Engineer: An arginine on a loop flanks a largely hydrophobic site on our target, ATP:cob(I)alamin adenosyltransferase from Pseudomonadota.

The target sequence is: MHIDTRQFPLVWMSASGASNWESEFNKLLLQGERFVLLTREIPARDKESDNASRKQLALWLKVNRDQLKHVCAGSIVVVGSQAIALPLQAVLGPLSKAFGYPIRAVAERHLDAEISSLLKRRLD

The starting 84-residue minibinder is: MGERERERQRERNRRTGRRHMVRFRRNFRREFGDPDDLGEPNREFARLTIAFAEAAAASLSPAEFDEFERLLEFLLEMYLLQQA

The two are predicted to dock like this:
């Protein structure tokens, strides 16, 4: 798993690659500037290394929930079609509540609008 | 011709939806257990998730449902580990 901050405040997460992603995320929290988390792919459950990454990510998000609430404007999962996003809404509400920031699923054509919407959202 | 095509499409959708849900329920039970064994609010969340998967199985293409299922399982895992 890897994060890419070259387009900050857009922070892209990728399931591929090995990296010190926790160290990079911790740096983002210390910077204290708002960002949006983005992903097009998730760690696969059927690969042992990817399954470990899913658990490590879940733990990191849990431990850092209070800090993320202050700096994360939201998270977007890019989906292959908008038809997928609609039934995911049942999960996204409770998930957003649990993490303290919006979690959205959108097709690529809606991505720029959703990013803009999240970045305009007042944190706090 | 038109009516026969529509009826064949509805039948394919029903068969596809049933196959999707058999796989989905099996995988869900393997990873998360029986929803009835979860405590609240996780039980209500699991039941709602399954109901939305049923609706999706009836309307999504096989490729769309595969992507939906992978995303749903990932998001559910993140939620449940958050609650642990």
């Amino acid at each position: 798993m890897h994060i890419d901050t070259r387009q900050f405040p857009l922070v892209w997460m990728s399931a591929s690659g090995a990296s010190n992603w926790e160290s990079e995320f911790n740096k983002l929290l210390l910077q204290g500037e708002r960002f949006v988390l983005l992903t097009r792919e998730i760690p696969a459950r059927d690969k042992e290394s990817d399954n470990a990454s899913r658990k490590q990510l879940a733990l990191w998000l849990k431990v850092n929930r209070d800090q993320l609430k202050h700096v994360c404007a939201g998270s977007i999962v890019v989906v292959g079609s908008q038809a997928i996003a609609l039934p995911l809404q049942a999960v996204l509400g409770p998930l957003s509540k649990a993490f303290g920031y919006p979690i959205r699923a959108v097709a690529e054509r809606h991505l720029d609008a959703e990013i803009s919407s999240l970045l305009k959202r007042r944190l706090d | 011709m038109g009516e026969r095509e529509r009826e064949r499409q509805r039948e394919r959708n029903r068969r596809t939806g049933r196959r999707h849900m058999v796989r989905f329920r099996r995988n869900f039970r393997r990873e998360f257990g029986d929803p009835d064994d979860l405590g609240e609010p996780n039980r209500e969340f699991a039941r709602l998730t399954i109901a939305f998967a049923e609706a999706a199985a009836a309307s999504l293409s096989p490729a769309e449902f595969d992507e939906f299922e992978r995303l749903l399982e990932f998001l559910l895992e993140m939620y449940l580990l958050q609650q642990a």

How do they meet?

Analyst: That arginine, target Arg45, forms salt bridges with binder Glu31 and Glu77. The binder's third helix supplies most of the packing, supported by its second. Every structure and binding effect discussed here is predicted, not measured.

Engineer: Each round changes the best binder so far, the reference. Does Met78Tyr bind less or more tightly than the start?

Analyst: Less tightly, by prediction. On the third helix, methionine touches target Arg54, Ala58 and Phe99. Tyrosine trades Arg54 for Leu57 and Leu61, while binder Tyr79 loses target Ala98. The rigid ring may fit less comfortably than the flexible methionine, which stays.

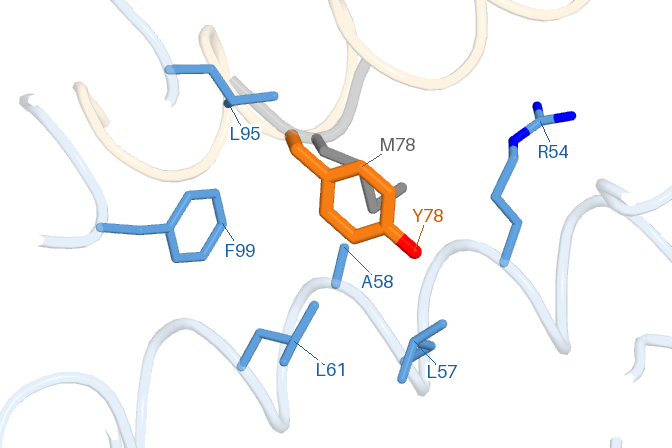
Met78Tyr near target Arg54, Leu57, Ala58, Leu61 and Phe99, with the old side chain gray, the new one orange and target residues blue. In every panel, a dashed line is a polar contact in that particular model; the text counts only contacts that most of the models share.

Engineer: True or false: Phe74Leu/Tyr79Asp would favor binding.

Analyst: False; predicted binding is far worse, so neither is kept. Phe74 lies against target Ile42, Pro43 and Arg54, and Tyr79 against target Pro94, Leu95 and Ala98. The variant cannot be placed reliably. A charge facing that nonpolar patch is plausibly costly, but the changes cannot be judged separately.

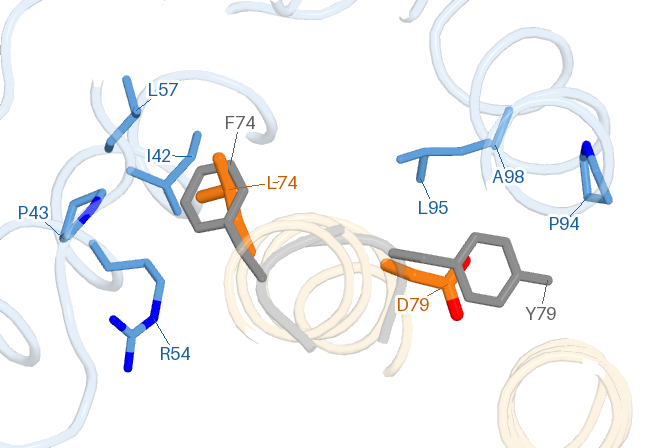
Phe74Leu/Tyr79Asp with target Ile42, Pro43, Arg54, Pro94, Leu95 and Ala98.

Engineer: Is Leu81Val expected to increase affinity?

Analyst: Yes, an increase is expected. Near the third helix's end, leucine touches target Ala58. Valine keeps that contact and also meets target Lys62, through packing and a backbone hydrogen bond. The shorter side chain may let the helix settle closer. This becomes the reference.

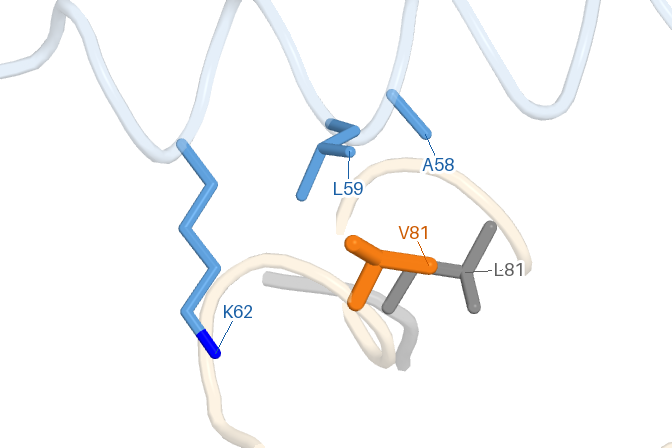
Leu81Val with target Ala58, Leu59 and Lys62.

Engineer: Is Leu48Gly predicted to improve on it?

Analyst: No, they are predicted to be roughly equal. On the second helix, Leu48 only grazes target Ala90, and glycine makes no lasting contact, suggesting this side chain contributes little. Leucine stays.

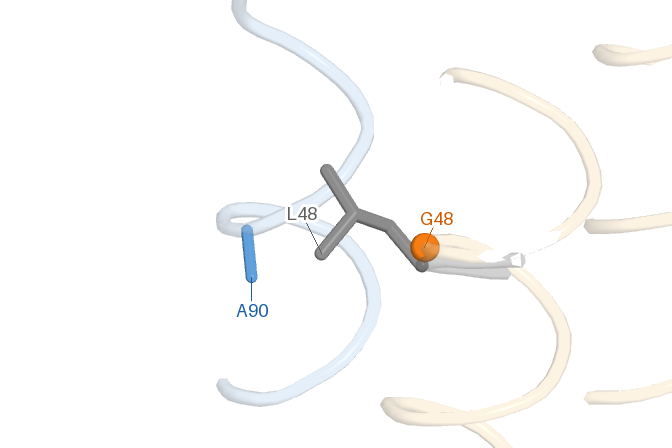
Leu48Gly beside target Ala90.

Engineer: Could Glu73Phe/Tyr79Trp boost binding?

Analyst: Yes, a boost is predicted. Glu73, on the third helix, hardly reaches target Arg45 and Arg54, whereas phenylalanine rests against Arg45, and aromatic rings often suit arginine's flat, charged group. Tryptophan keeps tyrosine's contacts with target Leu95 and Ala98 and adds Pro94. Either change could be responsible, and both carry forward.

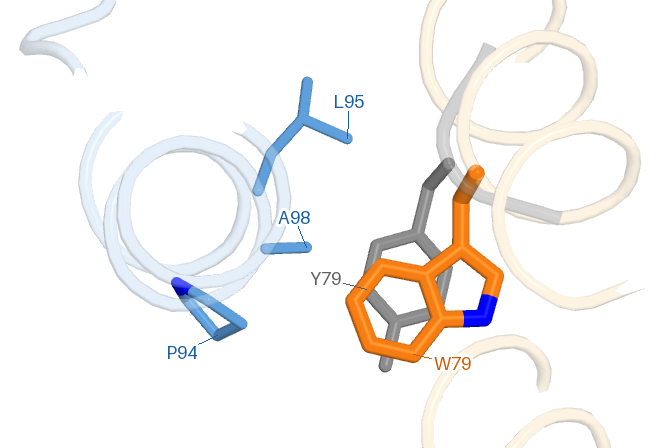
Tyr79Trp with target Pro94, Leu95 and Ala98.

Engineer: Does Phe68Leu/Trp79Tyr bind less or more tightly than that reference?

Analyst: More tightly, as modelled. Leu68, on the third helix, covers target Ile84, Pro87 and Leu88 just as phenylalanine does. The restored tyrosine gives up target Pro94, while binder Met78 gains target Phe99. Leucine may seat the helix better, though its effect is not isolated. Both changes are kept, so the improved design does without tryptophan.

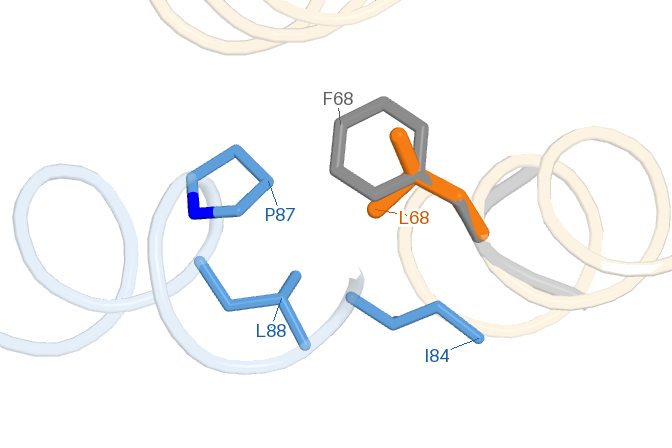
Phe68Leu with target Ile84, Pro87 and Leu88.

Engineer: True or false: Leu48Val/Met78Ile would favor binding.

Analyst: False; computed binding is about the same. Position 48 moves from target Val91 to Ala90. Isoleucine adds target Leu61 and Leu95, but binder Gln82 loses its hydrogen bond to the backbone of target Ala98. Gains and losses may cancel, and the reference stands.

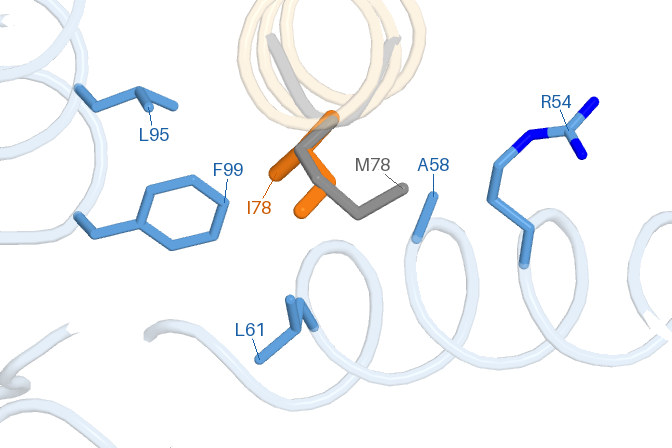
Met78Ile with target Ala58, Leu61, Leu95 and Phe99.

Engineer: Is Leu72Met expected to increase affinity?

Analyst: No; little change is expected. On the third helix, leucine touches target Leu88 and Val91, while methionine reaches Pro87 instead. One nonpolar contact seems to stand in for another. Leucine remains.

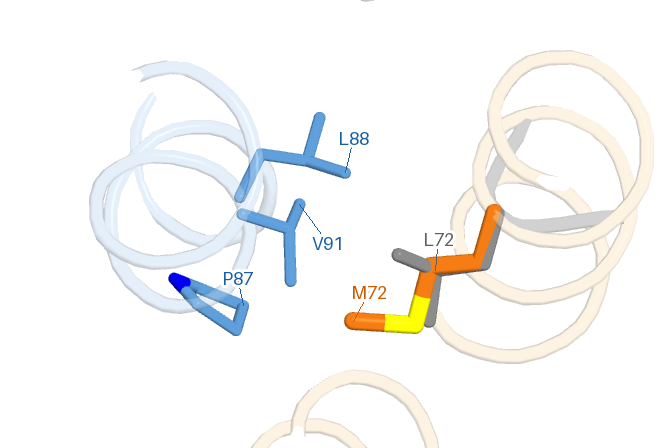
Leu72Met with target Pro87, Leu88 and Val91.

Engineer: Is Phe74Met an improvement on the reference?

Analyst: No, the prediction is roughly equal. Methionine keeps target Arg54 and Leu57, gives up Ile42 and Pro43, and gains Ala58. The binder shifts, and its Glu31 switches salt bridge from target Arg45 to Arg54. That rearrangement may compensate for the missing ring, but Phe74 stays.

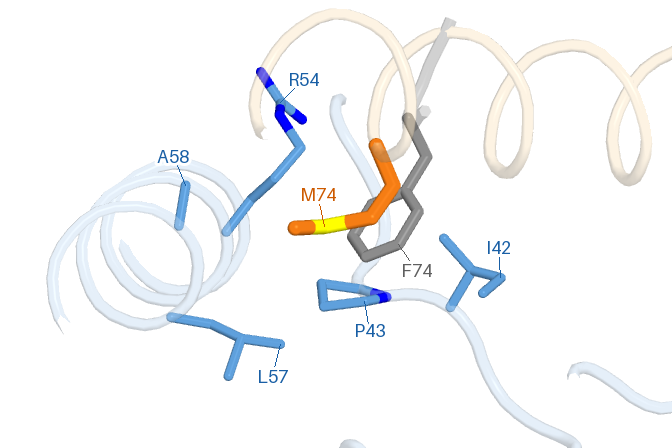
Phe74Met with target Ile42, Pro43, Arg54, Leu57 and Ala58.

Engineer: Could Phe32Lys boost binding?

Analyst: No, predicted binding stays level. Phe32, on the first helix, just brushes target Arg45, and lysine finds no stable partner. Arg45 exchanges binder Glu77 for Glu69, which may preserve its charge pairing. The change is dropped.

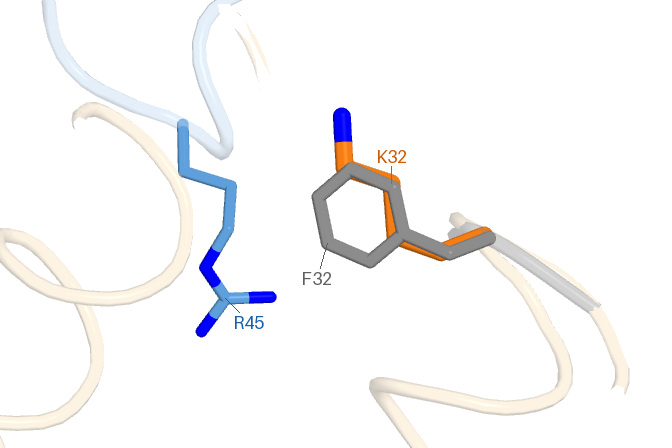
Phe32Lys beside target Arg45.

Engineer: Does Leu72Val/Phe74Tyr bind less or more tightly?

Analyst: About equally, by prediction. Valine loses target Val91 and only skims Leu88. Tyrosine holds target Ile42, Pro43 and Arg54 but not Leu57. The thinner packing appears tolerated, and the reference is unchanged.

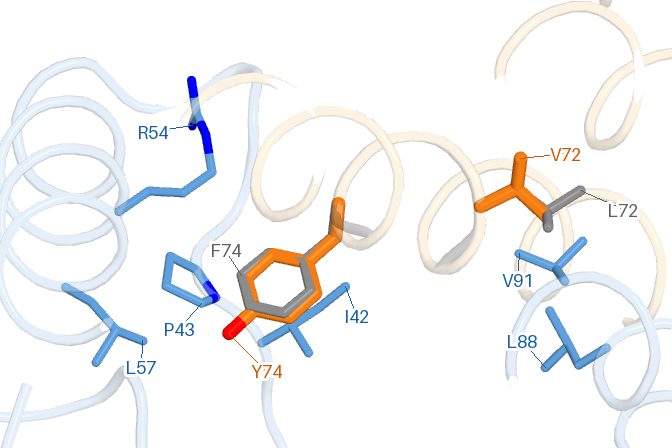
Leu72Val/Phe74Tyr with target Ile42, Pro43, Arg54, Leu57, Leu88 and Val91.

Engineer: True or false: Glu67Gln would favor binding.

Analyst: False; modelled binding is essentially unaffected. Early in the third helix, glutamate hydrogen-bonds to the backbone of target Gly80 and touches Ile84. Glutamine holds neither. Water may compete for that bond, limiting its worth. Glu67 stays.

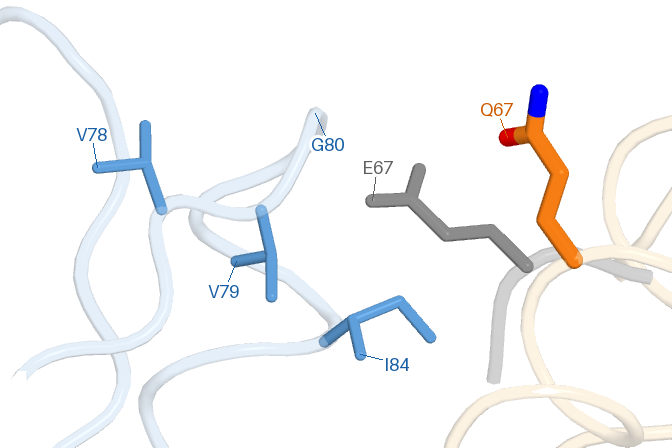
Glu67Gln with target Val79, Gly80 and Ile84.

Engineer: Is Gln82Trp expected to increase affinity?

Analyst: No; a decrease is expected. Near the binder's tail, glutamine touches target Lys62, Ala98 and Phe99 and hydrogen-bonds to Ala98's backbone. Tryptophan adds target Leu61 and Arg65 and swaps that bond for a backbone bond to Lys62. Meanwhile, binder Phe74, Tyr79 and Val81 lose target Leu57, Ala98 and Lys62, respectively. The bulky ring may displace its neighbors, and glutamine remains.

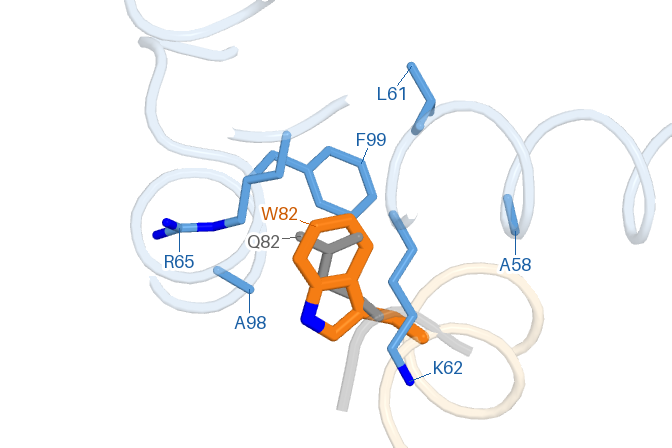
Gln82Trp with target Leu61, Lys62, Arg65, Ala98 and Phe99.

Engineer: Is Leu48Ile predicted to be an improvement?

Analyst: No, it comes out roughly equal. Isoleucine touches target Ala90 instead of Val91, and binder Phe45 loses target Leu95. As with glycine and valine, the position seems permissive. The reference stands.

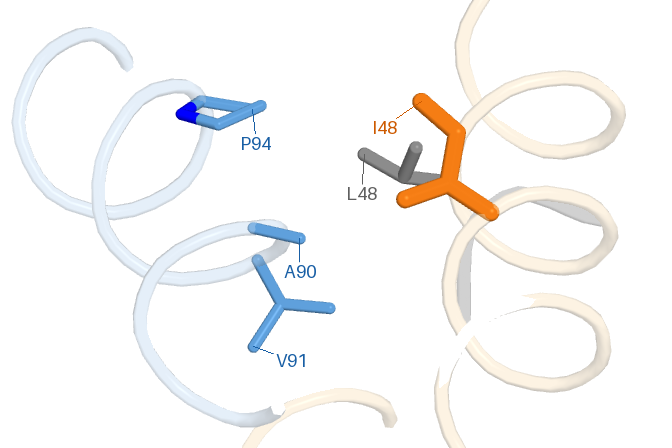
Leu48Ile with target Ala90, Val91 and Pro94.

Engineer: Could Leu68Met/Gln82Tyr boost binding?

Analyst: No, it is predicted to reduce binding. Methionine keeps target Ile84 but loses Pro87 and Leu88. Tyrosine retains glutamine's contacts, adding target Leu61 and hydrogen bonds to Lys62 and Arg65, yet binder Glu77 loses its salt bridge to target Arg45. Poorer packing at 68 or bulk at 82 could be responsible. Neither is kept.

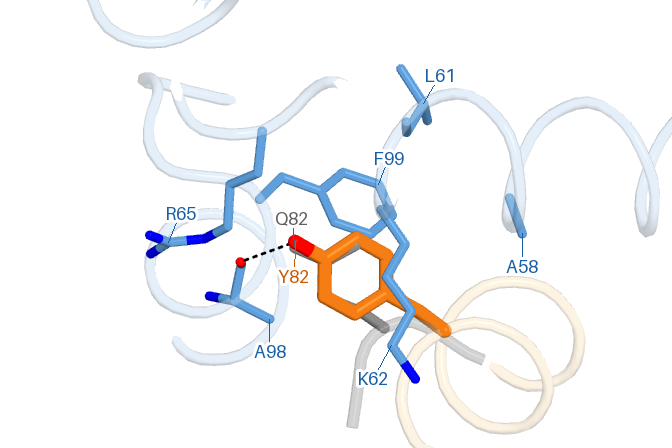
Gln82Tyr with target Leu61, Lys62, Arg65, Ala98 and Phe99.

Engineer: Does Glu64Met bind less or more tightly?

Analyst: About equally, as computed. At the third helix's start, glutamate hydrogen-bonds to target Ser81 and touches Ile84, while methionine only grazes that area. As in the Glu67Gln round, a polar contact here seems dispensable. Glu64 stays.

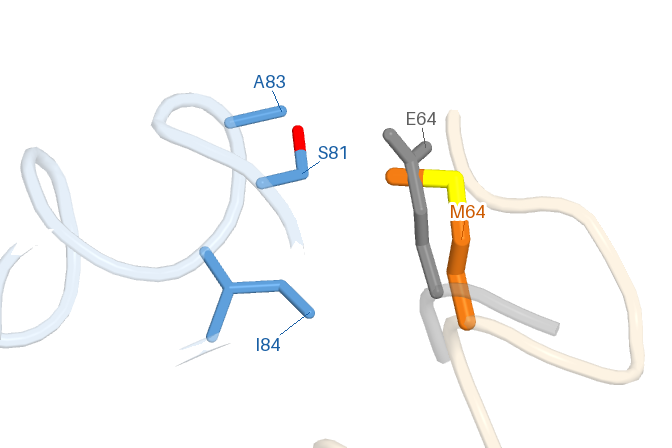
Glu64Met with target Ser81, Ala83 and Ile84.

Engineer: True or false: Phe52Ala would favor binding.

Analyst: True, according to the prediction. On the second helix, phenylalanine leans on target Ala90, whereas alanine scarcely reaches Pro87 and Ala90. No packing is gained elsewhere, so the contacts do not explain the result, though relief of crowding is possible. This becomes the reference.

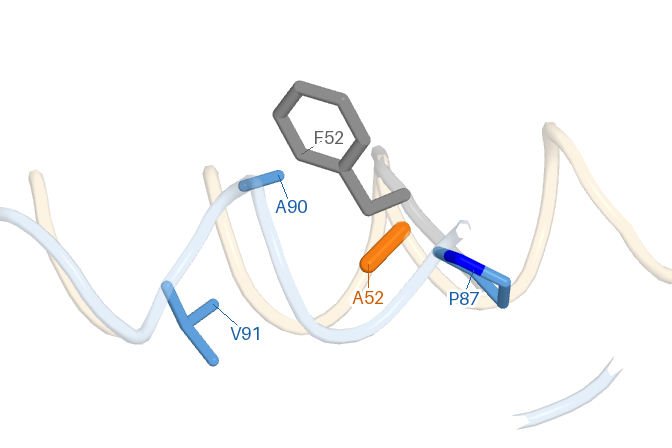
Phe52Ala with target Pro87, Ala90 and Val91.

Engineer: Is Phe45Val/Gln82Glu expected to increase affinity?

Analyst: No; little change is expected. On the second helix, valine keeps target Pro94 but loses Val91 and Leu95. Glutamate gives up target Ala98 and forms a salt bridge with Arg65. The charge pair may offset the lost packing, or both may matter little. Neither carries forward.

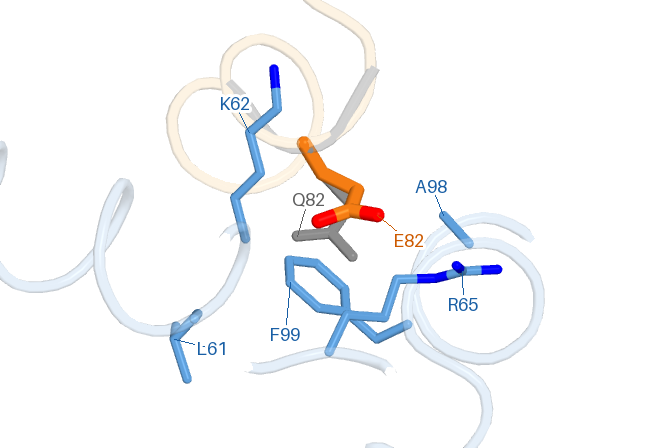
Gln82Glu with target Lys62, Arg65, Ala98 and Phe99.

Engineer: Which design is best overall?

Analyst: The one carrying Phe52Ala/Phe68Leu/Glu73Phe/Leu81Val, which has a confidently modelled interface and is predicted to bind far better than the start.

Its sequence is: MGERERERQRERNRRTGRRHMVRFRRNFRREFGDPDDLGEPNREFARLTIAAAEAAAASLSPAEFDELERLLFFLLEMYLVQQA

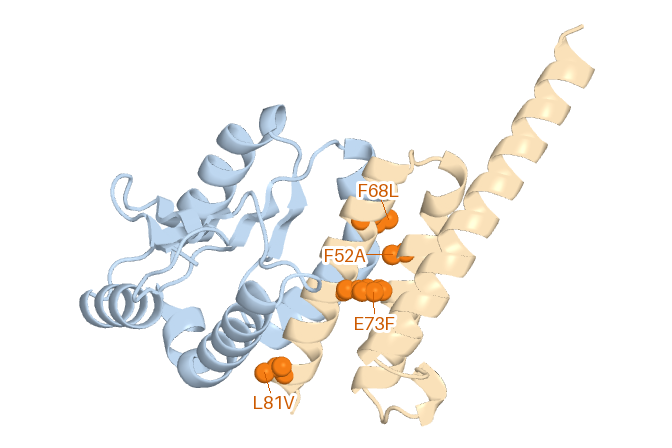
The whole final complex, with the target pale blue, the binder pale orange and side chains that differ from the start as orange spheres.

Engineer: What does this target want from a binder?

Analyst: The predictions favor a nonpolar face on the third helix. Binder Leu68, Leu71 and Leu72 gather around target Leu88, and binder Phe74 covers target Ile42 and Pro43. Binder Leu75, Met78 and Tyr79 meet the patch formed by target Ala58, Leu95, Ala98 and Phe99. Around target Arg45, the favored design places acidic Glu31 and Glu77 and aromatic Phe73, although Phe73 and Leu68 each arrive with another change.

Smaller side chains are favored at binder positions 52 and 81, where alanine and valine each improve predicted binding alone. Positions 32, 48, 64, 67 and 72 tolerate the replacements tried, and 74 accepts methionine or, alongside Leu72Val, tyrosine. The predictions disfavor tyrosine at 78, tryptophan at 82, Leu68Met/Gln82Tyr and especially Phe74Leu/Tyr79Asp. They favor keeping the hydrophobic face intact and avoiding large rings at 78 and 82, even when those rings touch more of the target.